Shaping a nanobody against RNA polymerase subunit sigma-70

An aspartate stood at the middle of this site, on a helical face that it shared with glutamates, a lysine and a tyrosine. The target was RNA polymerase subunit sigma-70, possibly just one domain of it, and the binder was a nanobody. All structures and binding outcomes here came from prediction, and none from measurement.

Target sequence: MTLQELSEHYQLRAQLEKDEDILYNLRMAAIPSAHPLDGMPRAPGVSDKVGALAIAIVDMEERISYLKERIAQQEGKISAWISTIENDQTRQIFRMRFIGCLTWAEVAQVIGGRNTENGVKSVCYRYLGASPDGCGGE

Starting nanobody: QVQLVESGGGLVQAGGSLRLSCAASGITFSALIFAWYRQDPGKQRALVARIYRFGSTDYDDSVKGRFTISRDNAKNTVHLQMNSLKPEDTAVYYCNARNLDRYEEYWGQGTQVTVSS

Folding the sequences together gives this model.
């Protein structure tokens, strides 16, 4: 497991949040306004616009569902790898950072004791550098 | 009741710095996406920066490298650090929050930032 592979999970979660924000905008655009002119015939284009937004919403929902499935698969892979870490504290640091998506500062606070943001970060980077599958490979 | 309260605006010389703050109350802070918008007189509000629930960010190109959005979930605050300010940055700045799960959006009252040449 490399730092690049662990970082991809963060990137997928970031993309999911952005796509969810886009879906929010699409759904808000699909909410009908009040009809200020009662008695006027409804123009055919109003139905077409609502239909186009509905299609865009479904397409975005499918993309989000795909991203969620990929994130779940990636979490499974990362979680399985984290379970191979023998040191209990190192294992918990990786789990909080790369599964729980806590910041390094939050991880240090949860672990407590003499642990600092830079200290917990260094634990992870040293472990990845010493791994047979570390950054750059061998 | 959800409230967003901005502070930290004011008058500053070009090249100076300001730090805007947005305090949120009445809602679960960690569930929200936050943004700063700014509005010139007679124009629509324009996105300046956005910060997502897990800390990723987006910036308008005109402020990249000069502005930094951040969030402090423990203090229920969002910040905009504005460095190397230009007269073109003069605007009313608004804190914005979205709850994507509930389809809710909230706005602060705005804080004036004025950059003199």
């Amino acid at each position: 497991m490399t730092l690049q592979e662990l970082s991809e999970h963060y990137q997928l979660r970031a993309q999911l949040e952005k796509d969810e924000d886009i879906l929010y905008n699409l759904r808000m655009a699909a909410i009908p306004s009040a009809h200020p002119l009662d008695g006027m015939p409804r123009a055919p284009g109003v139905s077409d616009k609502v239909g186009a937004l509905a299609i865009a919403i479904v397409d975005m929902e499918e993309r989000i569902s795909y991203l969620k499935e990929r994130i779940a698969q990636q979490e499974g892979k990362i979680s399985a790898w984290i379970s191979t870490i023998e040191n209990d504290q190192t294992r918990q640091i990786f789990r909080m950072r790369f599964i729980g998506c806590l910041t390094w500062a939050e991880v240090a606070q949860v672990i407590g004791g003499r642990n600092t943001e830079n200290g917990v970060k260094s634990v992870c980077y040293r472990y990845l550098g010493a791994s047979p599958d570390g950054c750059g490979g061998e | 009741q959800v409230q967003l309260v901005e502070s930290g605006g004011g008058l500053v010389q070009a090249g100076g710095s300001l730090r805007l703050s947005c305090a949120a109350s009445g809602i679960t802070f960690s569930a929200l996406i936050f943004a700063w918008y700014r509005q010139d007189p007679g124009k629509q509000r324009a996105l300046v920066a956005r910060i997502y629930r897990f800390g990723s960010t987006d910036y308008d190109d005109s402020v990249k490298g000069r502005f930094t959005i951040s969030r402090d979930n423990a203090k229920n605050t969002v910040h905009l650090q504005m460095n190397s300010l230009k007269p073109e940055d003069t605007a009313v700045y608004y804190c914005n929050a979205r709850n994507l799960d509930r389809y809710e959006e909230y706005w602060g009252q705005g804080t004036q930032v004025t950059v003199s040449s």

Residues were numbered sequentially along each chain, without an antibody numbering scheme. The central aspartate, target Asp21, began with salt bridges to binder Arg50 in CDR2 and Arg98 in CDR3. CDR2 also covered target Glu17 and Lys18, while CDR3 lay against target Tyr24. Each round applied its swaps to the incumbent, the best design so far.

In round 1, the variant G55H/D58W gave a large gain in predicted affinity and became the incumbent. In CDR2, Gly55 had made no lasting contact, whereas His55 rested against target Thr103. Trp58 gave up the salt bridge from Asp58 to target Lys18 and found no steady partner, while binder Tyr52 gained a hydrogen bond to target Asp21. The histidine may have usefully extended the interface, but neither swap could be credited alone.

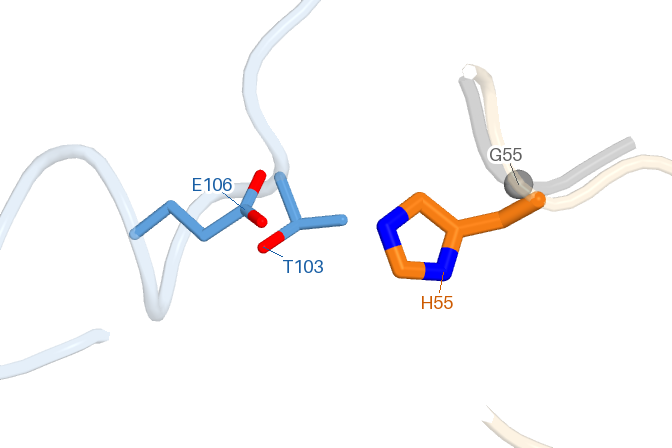
G55H beside target Thr103 and Glu106, with the old side chain gray, the new one orange and target residues blue. Here and below, any dashes link polar atoms that lie close in one sampled model; the text goes by what most predictions agree on, which may be fewer bonds.

In round 2, R50A/F54I rendered the nanobody a far weaker predicted binder, with no reliable placement on the target. Within CDR2, Arg50 had paired with target Asp21, and Phe54 had lain against target Arg13, Glu17 and Cys101. Alanine removed a charge, and isoleucine put a branch next to the backbone. Either could have done the damage.

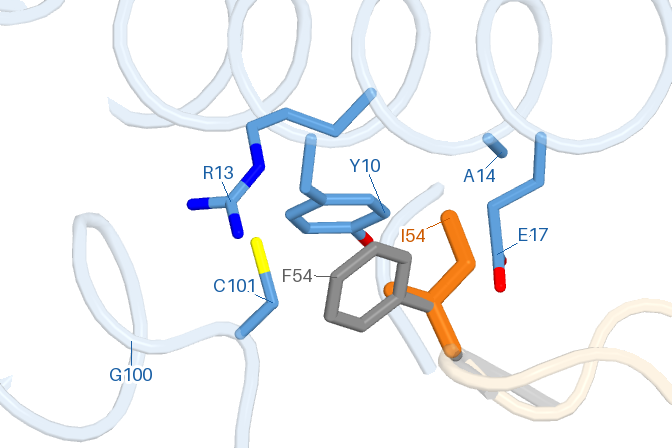
F54I laid onto the earlier pose, near target Arg13, Glu17 and Cys101.

Compared with the incumbent, the binder carrying R53W/L100H in round 3 showed a large loss of predicted affinity and could not be positioned with confidence. Arg53 in CDR2 had formed salt bridges with target Glu17 and Glu20, and Leu100 in CDR3 had nestled against target Glu20, Asp21 and Tyr24. Losing a positive charge beside this acidic patch was a plausible cause, but so was replacing the leucine with a polar ring.

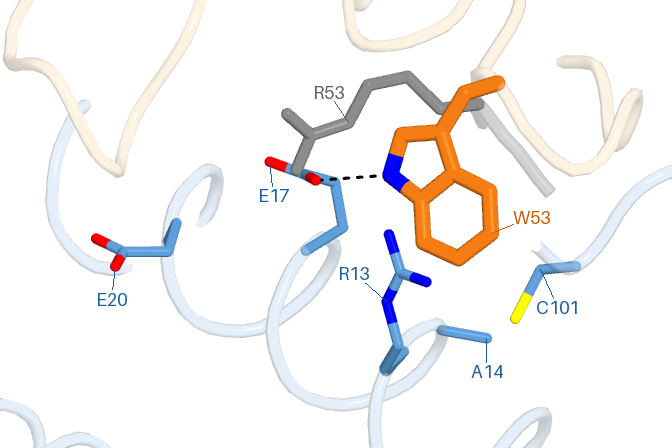
R53W with target Arg13, Glu17 and Glu20.

Round 4 tried R98Y, and predicted binding went down sharply. Binder Arg98 had combined its salt bridge to target Asp21 with packing against Tyr24 and a hydrogen bond to Asn25. The variant had no dependable pose to inspect, but a rigid, neutral ring probably could not stand in for a flexible chain with a charged tip.

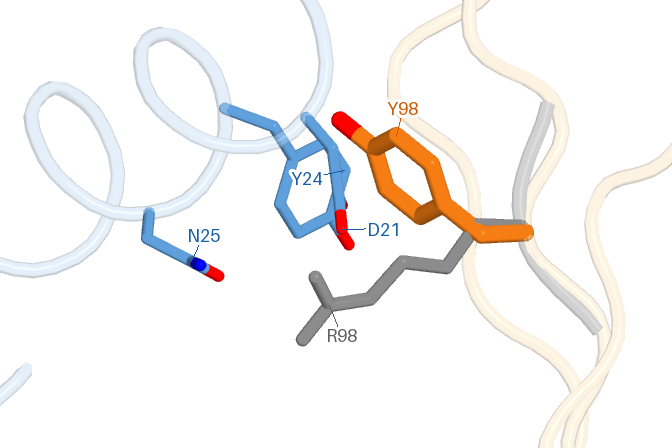
R98Y laid onto the earlier pose, near target Asp21, Tyr24 and Asn25.

In round 5, Y103W was predicted to weaken the complex. Tyr103 in CDR3 had leaned on target Tyr24 and Arg27 and hydrogen-bonded to the latter. Tryptophan kept that packing and reached target Met28, but lost the hydrogen bond. This suggested that the tyrosine hydroxyl was worth more than a larger ring, and Tyr103 stayed.

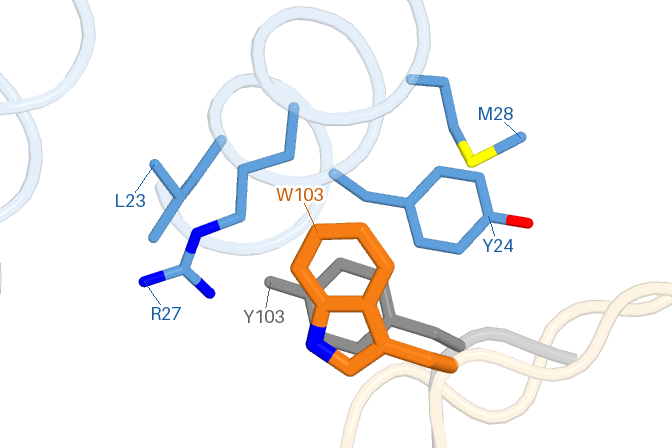
Y103W with target Tyr24, Arg27 and Met28.

The round 6 variant, F54Q/R98N, brought a large loss of predicted affinity and yielded no trustworthy pose. Glutamine put a polar amide where binder Phe54 had covered target Cys101 and its neighbours. Asparagine, short and neutral, could not reproduce the salt bridge from binder Arg98 to target Asp21. The two effects could not be separated.

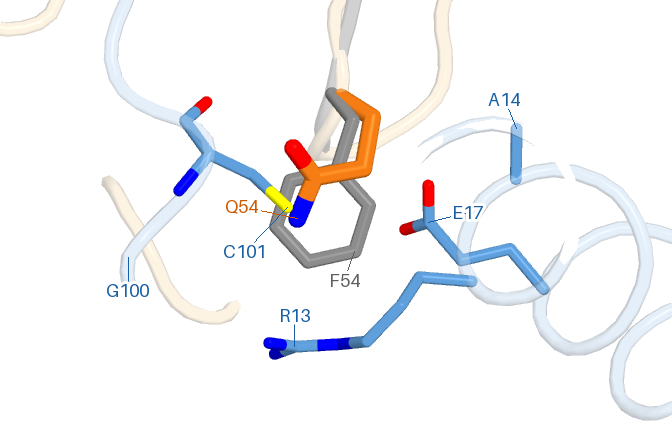
F54Q laid onto the earlier pose, near target Arg13, Glu17 and Cys101.

In round 7, R98K made the nanobody a stronger predicted binder and was carried forward. Lys98 kept the arginine's contacts on the target: the salt bridge to Asp21, the packing against Tyr24 and the hydrogen bond to Asn25. Elsewhere, binder Ser56 gained a hydrogen bond to target Lys18. The unchanged local contacts did not explain the gain, although a smaller charged tip may have let the loops settle better.

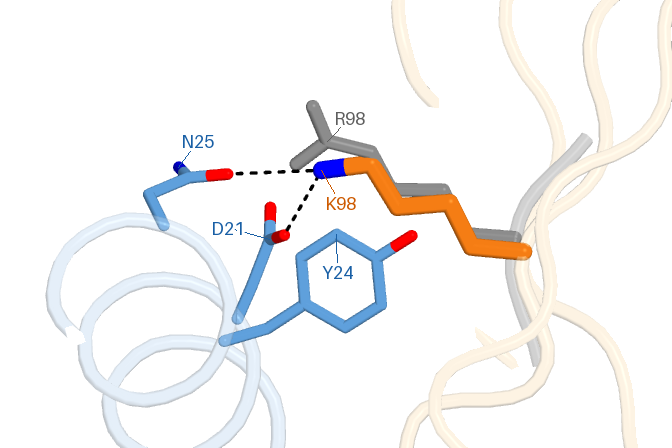
R98K with target Asp21, Tyr24 and Asn25.

Against this new incumbent, the binder carrying K98I in round 8 showed a steep drop in computed affinity. The nanobody adopted a different pose, in which Ile98 merely grazed target Ile55 and no longer met Asp21, Tyr24 or Asn25. Together with R98Y, this single swap suggested that a positive charge at position 98 helped hold the binder on its site.

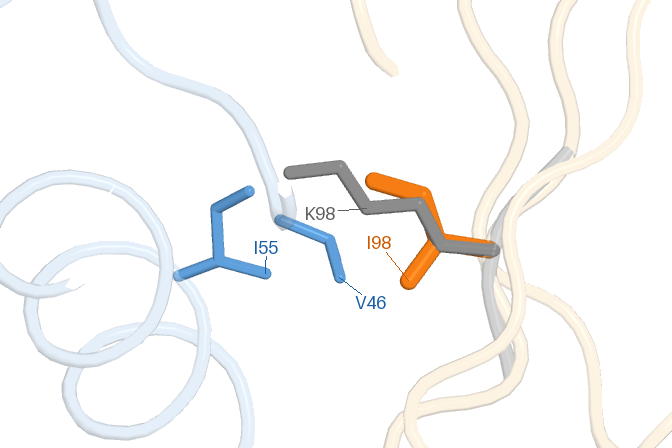
K98I with the old binder laid onto the new pose, near target Val46 and Ile55.

Round 9 tried Y52Q/K98L, and modelled binding fell a long way, leaving no convincing pose. Tyr52 in CDR2 had stretched across target Glu17, Lys18 and Asp21, with a hydrogen bond to the aspartate. Glutamine removed that ring, while leucine removed the charge at binder position 98. Both swaps disturbed partners of Asp21, and their shares of the loss were unknown.

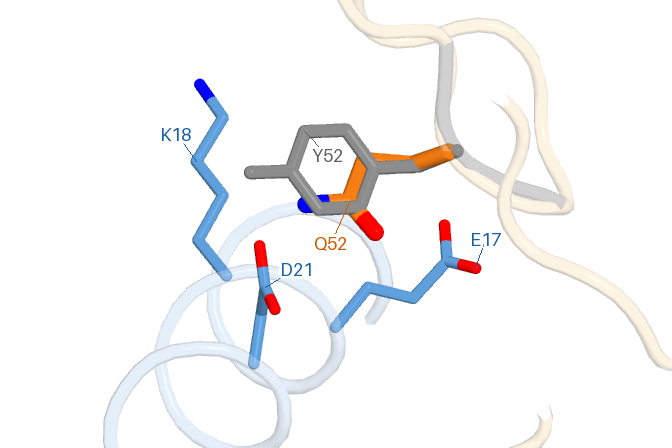
Y52Q laid onto the earlier pose, near target Glu17, Lys18 and Asp21.

In round 10, Y52R was predicted to weaken the complex greatly, and the binder's placement was again uncertain. Arginine might have seemed a match for target Glu17 and Asp21, but binder Tyr52 had also rested on the positively charged Lys18 of the target. The position appeared to need a flat, neutral surface more than another charge.

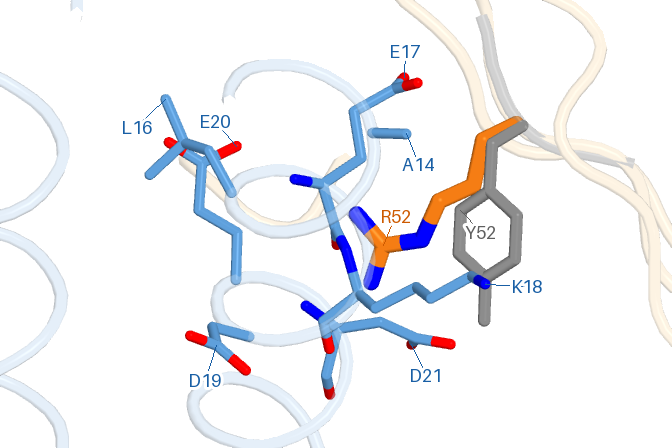
Y52R laid onto the earlier pose, near target Glu17, Lys18, Glu20 and Asp21.

In round 11, the variant F54L gave a gain in predicted affinity and became the incumbent. Like the phenylalanine, Leu54 sat against target Arg13, Glu17 and Cys101, with backbone hydrogen bonds to Tyr10 and Glu17. Binder Arg53 stopped packing against target Glu17. These contacts offered no clear reason for the gain. An aromatic ring was evidently dispensable here, and a smaller hydrophobic side chain may simply have fitted better.

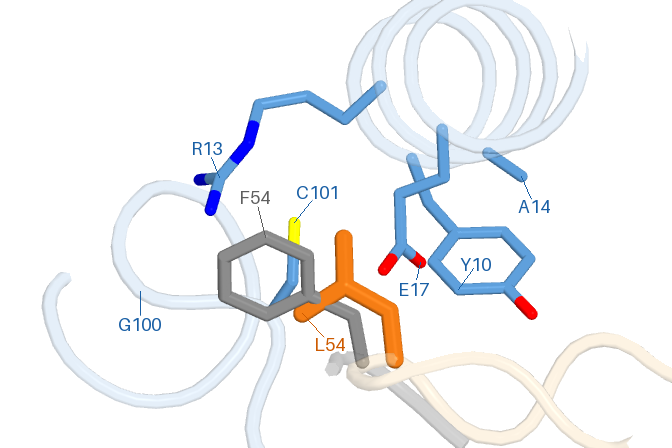
F54L with target Tyr10, Arg13, Glu17 and Cys101.

In round 12, S56D/L100F rendered the nanobody a weaker predicted binder. In CDR2, Asp56 replaced the serine's hydrogen bond to target Lys18 with a salt bridge, and packed against both Lys18 and Ala14. Binder Phe100 kept the leucine's partners, and binder Arg53 regained its packing against target Glu17. The interface looked richer yet fared worse, so the contacts did not account for the result.

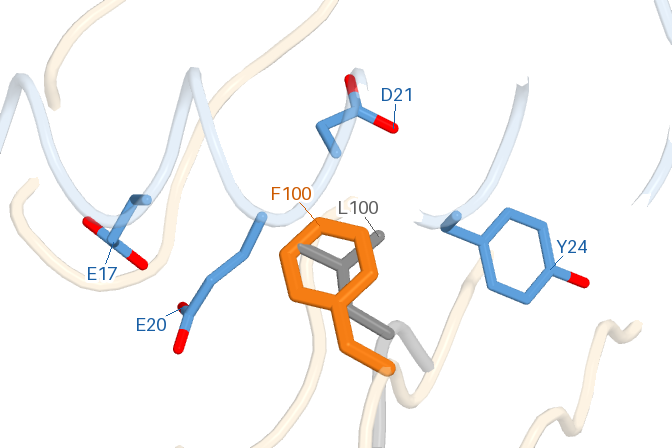
L100F with target Glu17, Glu20, Asp21 and Tyr24.

Relative to the incumbent, the binder carrying T57V in round 13 showed about the same predicted affinity, and the swap was not kept. Thr57 in CDR2 had only brushed target Lys18, and valine made no lasting contact, although binder Arg53 again packed against target Glu17. Trading a hydroxyl for a methyl probably mattered little at the edge of the interface.

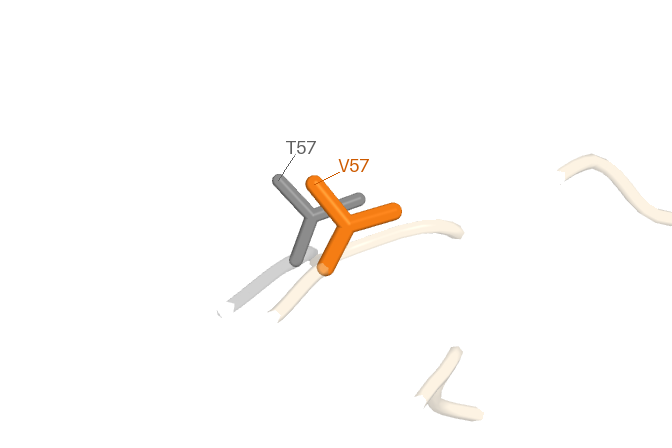
T57V, with no target residue close enough to be drawn.

Round 14 tried L100F alone, and predicted binding went down. Phenylalanine met target Glu20, Asp21 and Tyr24 just as leucine had, so the cause was not evident from the contacts. Perhaps the broad ring fitted this surface less comfortably. The swap was thus enough to produce a loss like that of round 12, while the effect of S56D alone remained unknown.

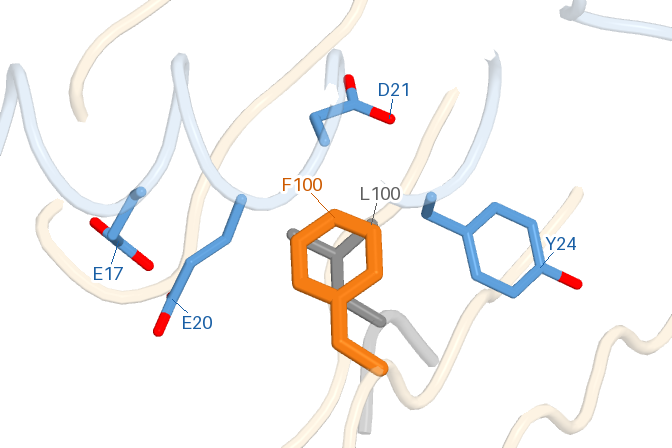
L100F as a single swap, with target Glu17, Glu20, Asp21 and Tyr24.

In round 15, Y52F was predicted to leave the complex about as strong as before, and the incumbent stood. Binder Phe52 still covered target Glu17, Lys18 and Asp21 but lacked the hydrogen bond to Asp21. Set beside Y52R, this suggested that the ring did most of the work and the hydroxyl added little.

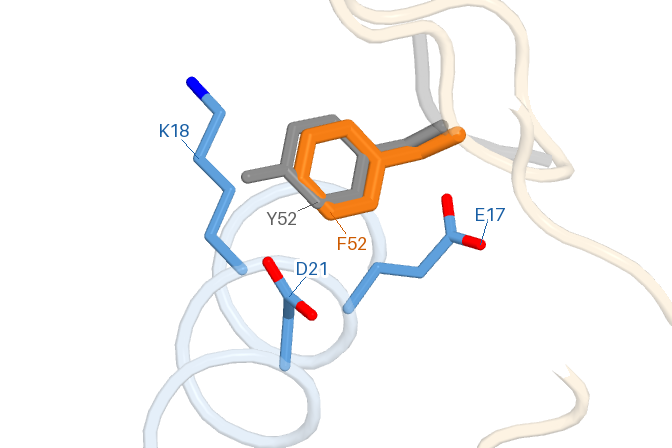
Y52F with target Glu17, Lys18 and Asp21.

The best design overall was the incumbent from round 11, which carried F54L/G55H/D58W/R98K and was predicted to bind far better than the starting nanobody.

Final nanobody: QVQLVESGGGLVQAGGSLRLSCAASGITFSALIFAWYRQDPGKQRALVARIYRLHSTWYDDSVKGRFTISRDNAKNTVHLQMNSLKPEDTAVYYCNAKNLDRYEEYWGQGTQVTVSS

Its interface was modelled with confidence. Binder His55 lay against target Thr103 and Glu106, and both His55 and framework Asn73 hydrogen-bonded to that glutamate. Ile33 in CDR1 joined the residues around target Asp21, and binder Tyr103 also reached target Met28.

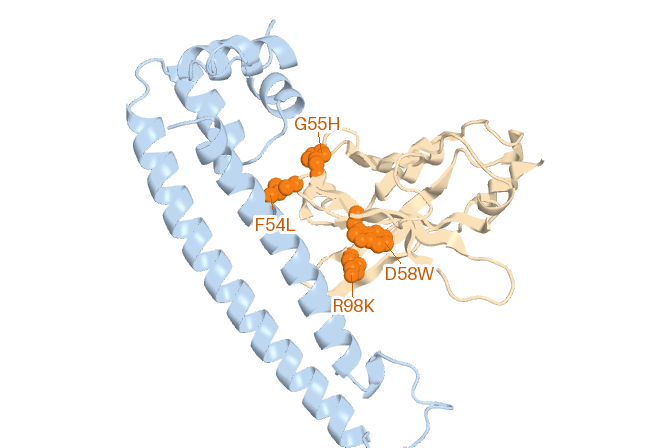
The whole final complex, with the target pale blue, the binder pale orange and side chains that differ from the start as orange spheres.

For this target, the predictions favored positive charges facing the acidic helix, with closely fitted packing around them. Binder position 98 called for a flexible cation at target Asp21, with lysine preferred over arginine. Binder Arg50 and Arg53 supplied the other salt bridges, though neither was tested alone. Among the binder's packing positions, the predictions favored an aromatic ring at 52, leucine over phenylalanine at 54 and 100, and tyrosine over tryptophan at 103, along with His55 and Trp58 as a pair. They disfavored neutral side chains at 98, arginine at 52 and extra bulk against target Tyr24.